Designing a minibinder against serine/threonine-protein phosphatase 4 regulatory subunit 1-like

The target is serine/threonine-protein phosphatase 4 regulatory subunit 1-like, and the sequence shown may be one domain of it.

Target sequence: MFAYAAIISIEPTVRAELMEQVPHIALFCQENRPSIPYAFSKFLLPIVVRYLADQNNQVRKTSQAALLALLEQELIERFDVETRVCPVLIELTAPDSNDDVKTEAVAVSGMLFFHSGKTRLIGGAH

Starting minibinder: GRRSRRIKRIRAAVKEFFKEILELLIEAVKDANDDDDDDDDDDDEVEAEIEAFKAAFERLMQDQMEALERRLEEEELEEEEEEEAA

Backbone model:
């Protein structure tokens, strides 16, 4: 259980700024992995996933940028992408989702597919 | 009241986020060392590891807080210029 519930009730500008920090903290976690295995997936990934579905457009955009940075820097494991990120993106592409949200989710899903082809982040998407 | 107070509020909230993450990471470091049963005779070595880890994270935090403040000040100045031009 995290105190992150208070974080989602804070103003959107702050929520977006938190996402700007996530790739930097994730890199720190990776550089110190022997001391803190799983720290990113345990403490940071839940926030990123939650903000992908945020009501505010800027928060969604910054969480998408954070996710892509994590993928490009290989800071997120394939298991986490498949089991925690992809289900949220599928929900966001549902027919009853807002058109902007659907367009965003499709674009992010395409980038996950592209990275899966290079690094097998999603597994067999080719 | 002003945009300066908004920047200070945002900065404080982001700094608190860093501090919460640091606390969680330190506990994870301690948990990893609890299972060391090769009888190392050196609790000082564990404490030194934690202090070095904390110092490294605080350096990251300081660097990112400075970058955040500069970015927010630049964005606020640009908004003021756009409002005056309109």
């Amino acid at each position: 259980m995290f105190a992150y519930a208070a974080i989602i009730s804070i103003e959107p500008t702050v929520r977006a700024e938190l996402m700007e920090q996530v790739p930097h903290i994730a890199l720190f976690c990776q550089e110190n992995r022997p001391s803190i295995p799983y720290a990113f997936s345990k403490f940071l990934l839940p926030i990123v996933v939650r903000y992908l579905a945020d009501q505010n457009n800027q928060v969604r955009k910054t969480s998408q940028a954070a996710l892509l940075a994590l993928l490009e820097q290989e800071l997120i494991e394939r298991f986490d992408v498949e089991t925690r990120v992809c289900p949220v993106l599928i929900e966001l592409t549902a027919p009853d989702s807002n058109d902007d949200v659907k367009t965003e989710a499709v674009a992010v899903s395409g980038m996950l597919f592209f990275h899966s082809g290079k690094t097998r982040l999603i597994g067999g998407a080719h | 009241g002003r945009r300066s107070r908004r920047i200070k509020r945002i900065r404080a909230a982001v700094k608190e986020f860093f501090k919460e993450i640091l606390e969680l990471l330190i506990e994870a470091v301690k948990d990893a060392n609890d299972d060391d049963d090769d009888d190392d005779d050196d609790d000082d070595e564990v404490e030194a590891e934690i202090e070095a880890f904390k110092a490294a994270f605080e350096r990251l935090m300081q660097d990112q807080m400075e970058a955040l403040e500069r970015r927010l000040e630049e964005e606020e100045l640009e908004e003021e210029e756009e409002e005056e031009a309109a």

All structures and outcomes here are computed, so they are predictions of binding rather than measurements.

Trial 1 edits the starting binder, which serves as the template until a variant improves on it, with V29->Q and F57->S. The pair is predicted to destabilize the complex. In the binder's first helix, V29 only grazes target S35 and I36, whereas Q29 rests against target R33. In the second helix, S57 still touches target F28, but a small polar side chain probably covers that ring less well than phenylalanine does.

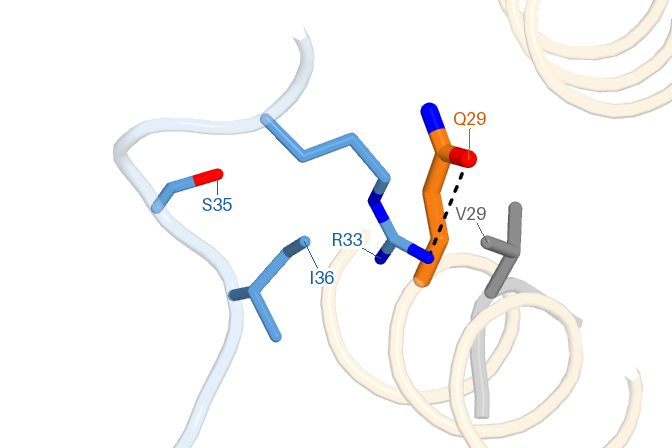
Binder edit V29->Q near target R33, S35 and I36, with the old side chain gray, the new one orange and target residues blue. These views use one predicted model apiece and draw its polar contacts as dashes; the text follows the consensus of the predictions, so the two can differ.

Trial 2 makes I10->Y and L25->I, both in the first helix, and the predicted complex is less stable. Y10 keeps the contacts with target T13 and V14, hydrogen bonds to T13 and reaches target E17. Binder residue 25, however, leaves target F28 and F43 for F40. Isoleucine branches closer to the backbone than leucine, so it may fit that aromatic surface less well despite being just as hydrophobic.

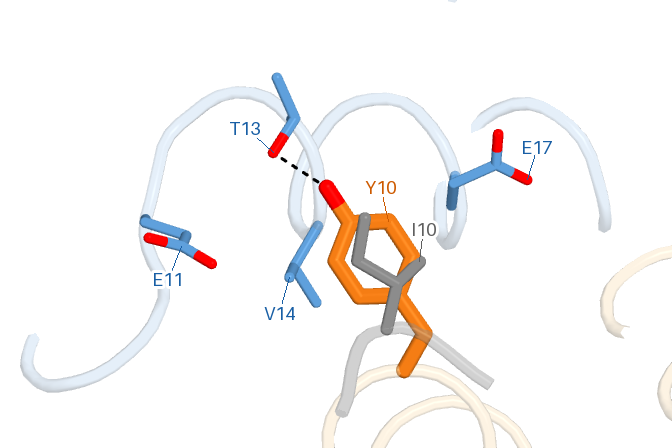
Binder edit I10->Y beside target E11, T13, V14 and E17.

Trial 3 combines F53->Y and F57->M in the second helix. These edits are predicted to destabilize the complex. Y53 holds on to target F28 and N32 but loses I36, and its hydroxyl gains no hydrogen bond to the target. M57 remains against target F28, although a flexible chain may be a poorer partner than a flat ring. Either edit could be responsible.

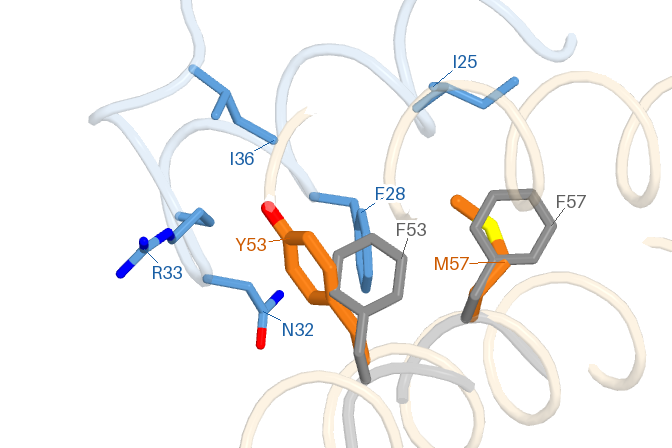
Binder edits F53->Y and F57->M with target I25, F28, N32, R33 and I36.

In trial 4, I10->F and L68->P are predicted to destabilize the complex greatly. F10 stays on target V14 and exchanges T13 for E17, while P68 touches target E17 just as leucine does. These modest changes do not explain so large an effect. Proline lacks the backbone NH needed for helical hydrogen bonding, so distortion of the binder's second helix is a plausible cause.

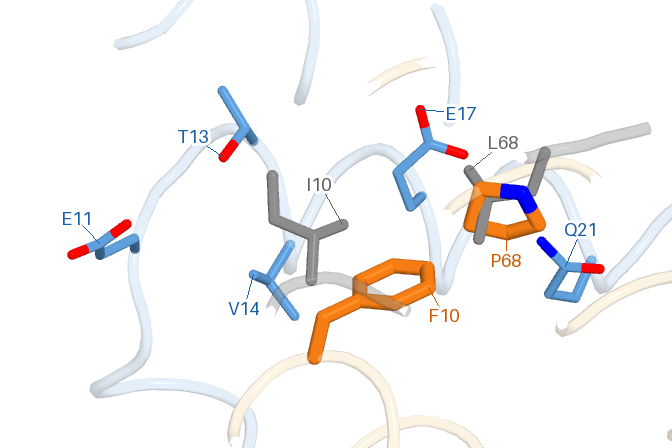
Binder edits I10->F and L68->P with target E11, T13, V14, E17 and Q21.

Trial 5 introduces E49->D and Q64->R in the second helix, with essentially no change in predicted stability. Neither acid at position 49 has a lasting contact with the target. R64 preserves glutamine's packing and hydrogen bond with target H24, and its longer side chain also bonds to target Q21. Small packing losses at binder I10, A13 and F53 may offset that gain. The starting design remains the template.

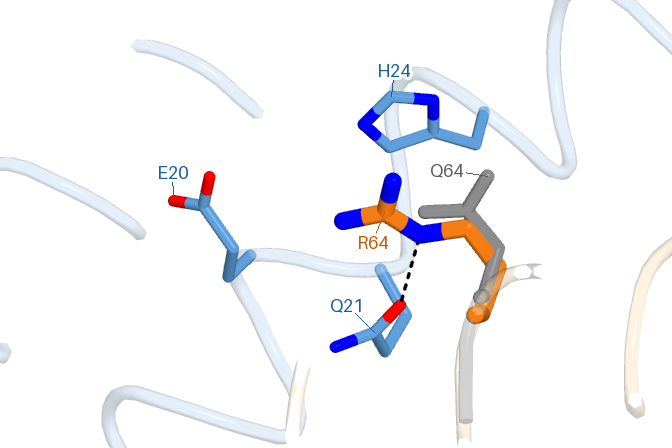
Binder edit Q64->R near target E20, Q21 and H24.

Trial 6 brings R6->Y and F18->M to the first helix. Predicted stability stays about the same. Binder R6 only brushes target E11 and T13, while Y6 forms a hydrogen bond to T13. M18 lies against target Q21 and I25 as phenylalanine does, which suggests that a sizeable nonpolar side chain can serve here without being aromatic.

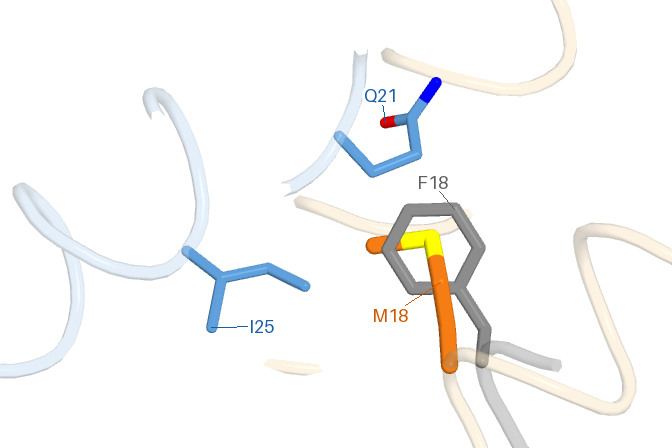
Binder edit F18->M against target Q21 and I25.

Trial 7, with F17->T and V29->L, is predicted to destabilize the complex. Binder F17 sits in the first helix among target I7, L18, I25 and I47, and the much smaller threonine reaches only L18. L29 settles against target R33 and I36, but this probably cannot make up for leaving a hydrophobic pocket underfilled.

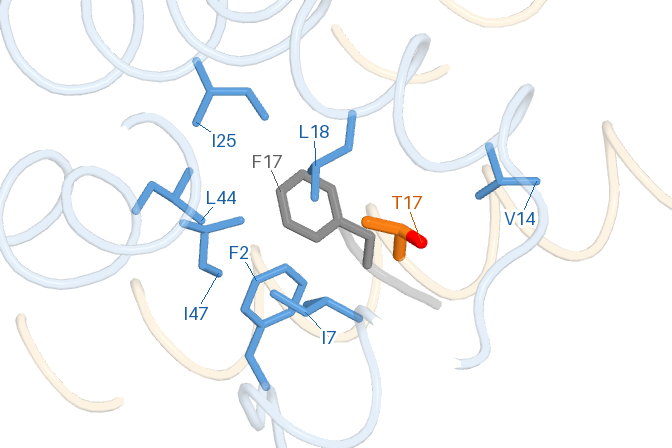
Binder edit F17->T among target F2, I7, V14, L18, I25, L44 and I47.

Trial 8 pairs A13->G with Q64->R, and together they are predicted to stabilize the complex. R64 again hydrogen bonds to both target Q21 and H24. In the first helix, G13 gives up alanine's packing on target V14 and only skims V14 and L18. Since R64 brings no net gain in trial 5, the extra bond is an incomplete explanation. Removing a methyl group may let the helix settle differently, but neither edit is tested alone. This variant becomes the template.

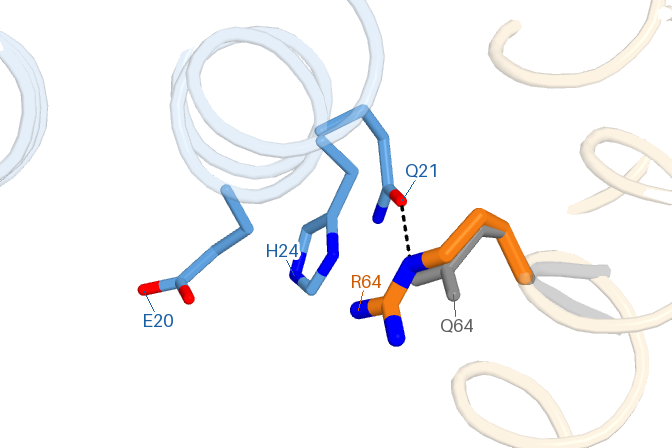
Binder edit Q64->R with target E20, Q21 and H24.

Trial 9 adds I21->T and F53->I to the new template, and the pair is predicted to stabilize the complex. In the first helix, residue 21 trades packing on target L44 for a hydrogen bond to Y4 and contact with I25. Binder F17 picks up target Y4 and L44 while releasing I47. In the second helix, I53 keeps target F28 and N32 and exchanges I36 for S35. The smaller side chains may allow a closer fit, though their shares cannot be separated. Both edits join G13 and R64 in the template.

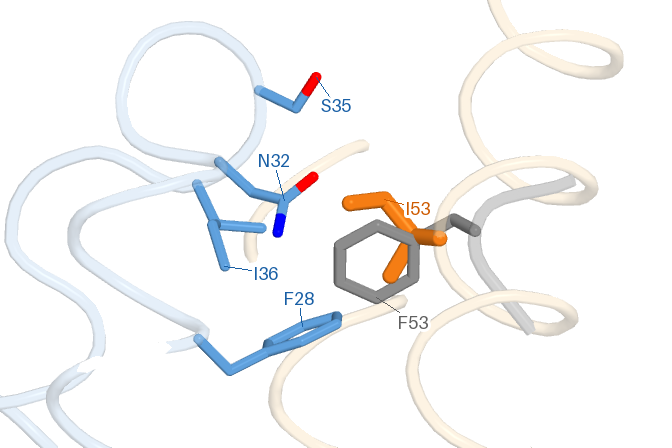
Binder edit F53->I beside target F28, N32, S35 and I36.

Trial 10 makes I10->R and I53->R. The predicted destabilization is large. Binder I10, which now rests on target E17, gives way to an arginine that forms a salt bridge with target E11 and touches V14. R53 loses isoleucine's hold on target F28, N32 and S35, and the whole binder shifts position. A long, charged side chain seems ill suited to the space beside target F28.

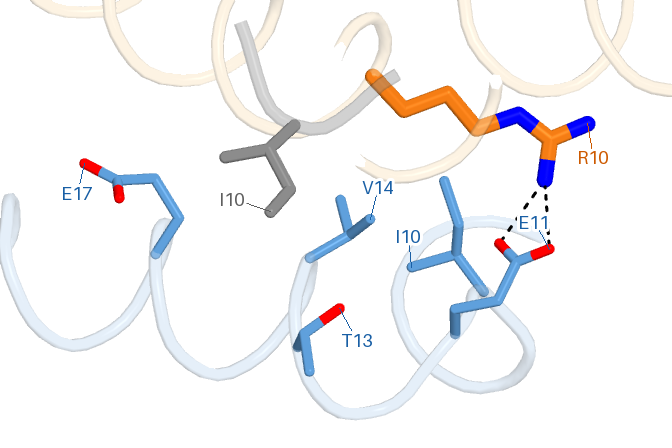
Binder edit I10->R near target I10, E11, T13, V14 and E17.

In trial 11, A28->D and D63->E leave predicted stability about level with the template. Binder A28, in the first helix, touches target I36. Aspartate extends that contact along P37, Y38 and A39 and hydrogen bonds to the backbone of the latter two. Meanwhile binder V29 loses target S35, and binder I53 moves from N32 and S35 to I36, so gains and losses may cancel. Binder residue 63 has no stable target contact in either form.

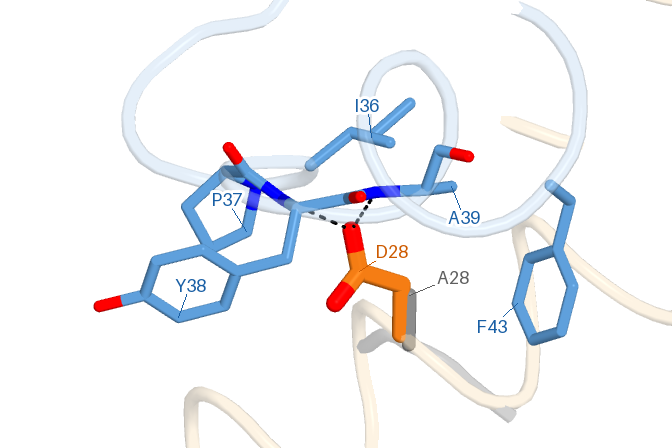
Binder edit A28->D alongside target I36, P37, Y38, A39 and F43.

Trial 12 changes neighbors in the first helix, F17->P and F18->A, and is predicted to destabilize the complex severely. P17 retains target L18 but loses Y4, I25 and L44, and A18 no longer reaches target Q21 or I25. The hydrogen bond from binder T21 to target Y4 also disappears. The edits strip away much of the central hydrophobic packing, and proline may bend the helix as well.

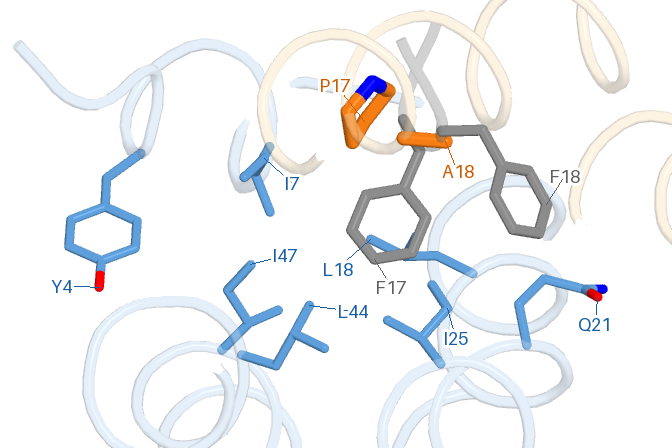
Binder edits F17->P and F18->A with target Y4, I7, L18, Q21, I25, L44 and I47.

With T21->F and L68->H, trial 13 gives a far less stable predicted complex. F21 spreads over target I25, C29, F43 and L44 but cannot make threonine's hydrogen bond to Y4, and binder F17 loses target L44. H68 packs against and hydrogen bonds to target E17, which leucine hardly touches. Added contacts need not mean a better fit: the ring at position 21 may crowd its neighbors, although a cost from H68 cannot be excluded.

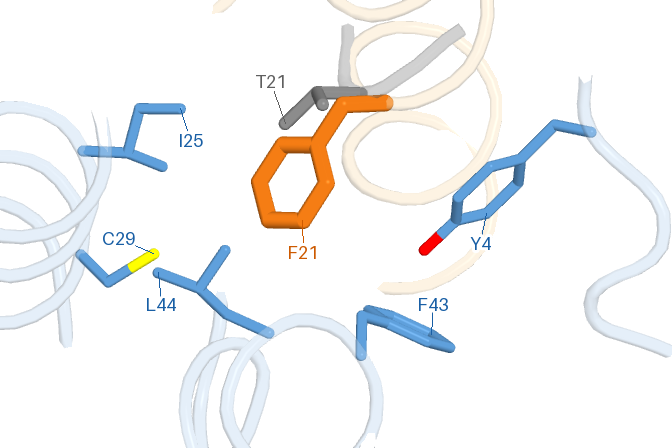
Binder edit T21->F among target Y4, I25, C29, F43 and L44.

Trial 14 combines I10->R and E20->Q, with little effect on predicted stability. R10 replaces packing on target E17 with a salt bridge to it. In the same helix, Q20 stays on target Y4, leaves I7, and both touches A5 and bonds to its backbone. Such polar bonds may gain little because they compete with water. The tolerance of R10 here points to R53 as the likelier cause of the loss in trial 10.

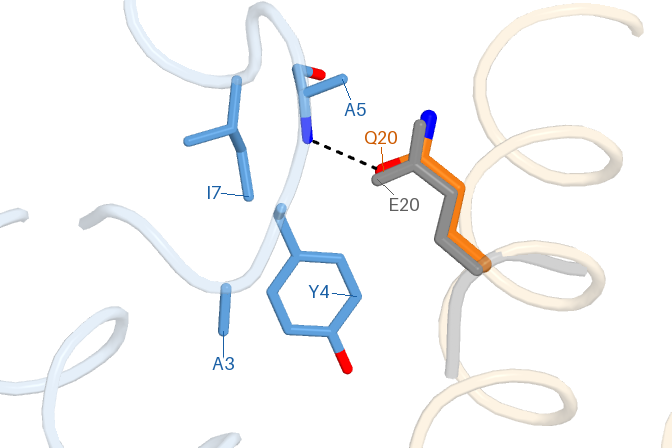
Binder edit E20->Q near target A3, Y4, A5 and I7.

Trial 15 makes I10->V and F57->H, which are predicted to destabilize the complex. V10 still meets target E17 and H57 still meets target F28, so the contacts alone do not account for the result. Histidine is more polar than phenylalanine and may suit target F28 less well. Serine, methionine and histidine at position 57 all accompany a loss, though always alongside another edit.

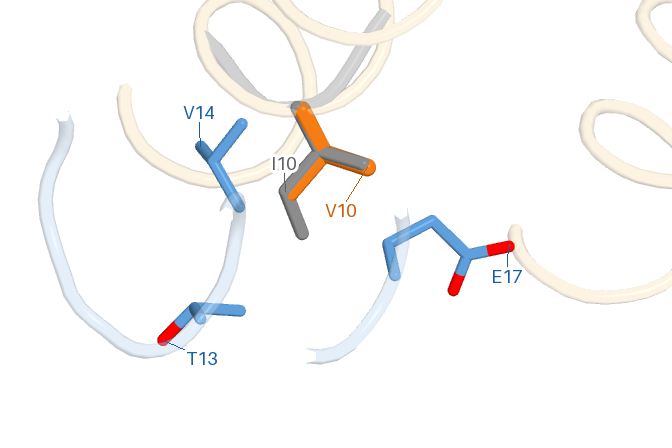
Binder edit I10->V beside target T13, V14 and E17.

Trial 16 introduces R9->Y and E16->L in the first helix. The complex is predicted to be about as stable as with the template. Y9 gives up the salt bridge to target E11 but packs against E11 and V14, while L16 touches target I7 as glutamate does. The salt bridge therefore appears replaceable, perhaps because nonpolar packing compensates.

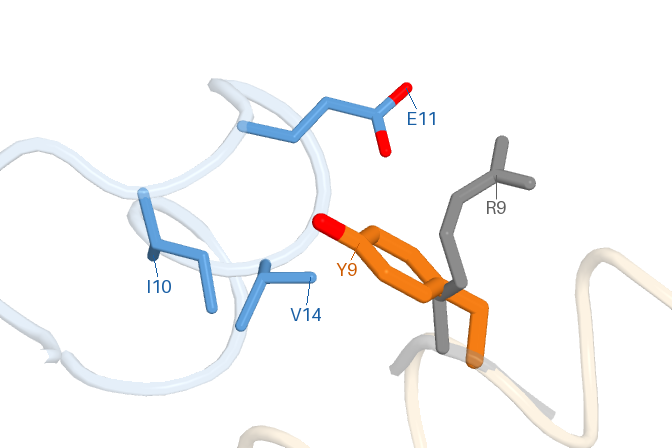
Binder edit R9->Y near target I10, E11 and V14.

In trial 17, I10->R and F18->Y make no appreciable difference to predicted stability. R10 again forms a salt bridge with target E17. Y18 preserves the packing on target Q21 and I25 and adds a hydrogen bond to Q21. As with methionine in trial 6, keeping that surface covered seems to matter more than the identity of the side chain.

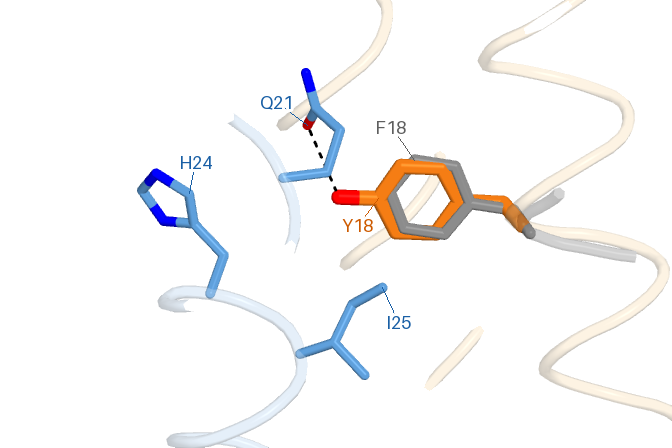
Binder edit F18->Y with target Q21, H24 and I25.

Trial 18 pairs E20->Q with A56->R, and predicted stability is much the same. Q20 again stays on target Y4, loses I7 and bonds to the backbone of A5. In the second helix, R56 keeps alanine's contact with target F28 and hydrogen bonds to N32. Position 56 appears to leave room for a long charged side chain, which position 53 seemingly does not.

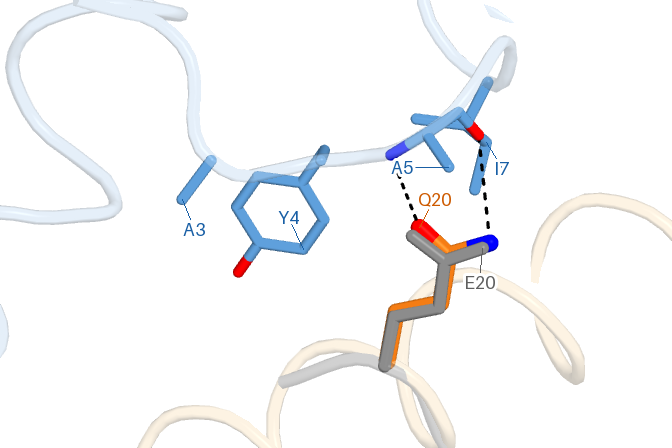
Binder edit E20->Q beside target A3, Y4, A5 and I7.

Trial 19 makes A28->D and K30->R in the first helix, and is predicted neither to stabilize nor to destabilize the complex appreciably. D28 again lies along target I36 through A39 and bonds to the backbone of Y38 and A39, while binder V29 and I53 lose the same contacts as in trial 11. Binder residue 30 forms no lasting target contact either way. The repeat suggests that D28 rearranges this part of the interface without a net gain.

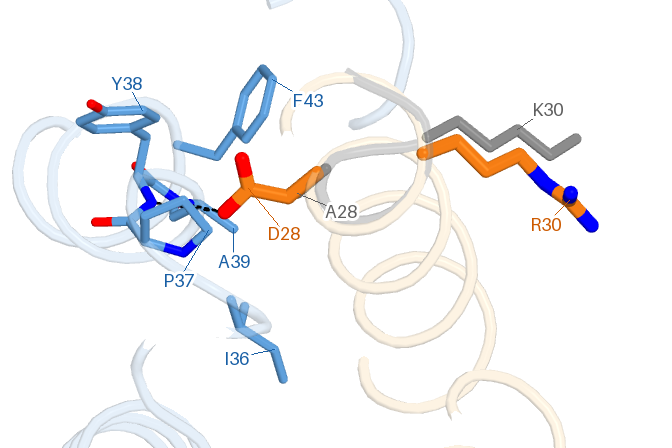
Binder edits A28->D and K30->R with target I36, P37, Y38, A39 and F43.

The best design is the template from trial 9, carrying A13->G, I21->T, F53->I and Q64->R. It is predicted to form a more stable complex than the starting binder, and its interface is modelled with confidence.

Final minibinder: GRRSRRIKRIRAGVKEFFKETLELLIEAVKDANDDDDDDDDDDDEVEAEIEAIKAAFERLMQDRMEALERRLEEEELEEEEEEEAA

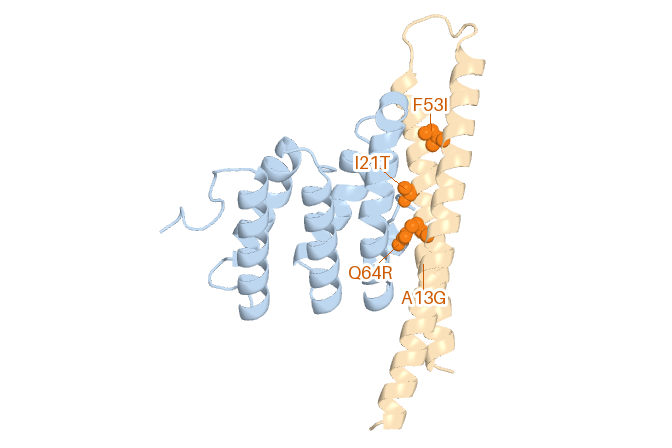
The whole final complex, with the target pale blue, the binder pale orange and side chains that differ from the start as orange spheres.

Against this target, the predictions favor a hydrophobic center presented by two intact helices. Binder position 17 suits a large nonpolar ring that reaches target Y4, L18, I25 and L44. Position 18 needs enough bulk to cover target Q21 and I25, which phenylalanine, methionine and tyrosine all supply. Binder L25, I53, F57 and L60 gather around target F28, with binder L24 nearby on target F43. Small G13 and T21, the latter bonded to target Y4, and R64, bonded to target Q21 and H24, belong to the favored combinations. Because all edits come in pairs, these individual preferences remain inferences.

The predictions also accept polar variety at binder positions 9, 20, 28 and 56, and arginine at 10, but new hydrogen bonds or salt bridges there bring no clear gain. They argue against proline in either helix, shrinking F17, replacing F57, a bulky ring at position 21 and arginine at position 53.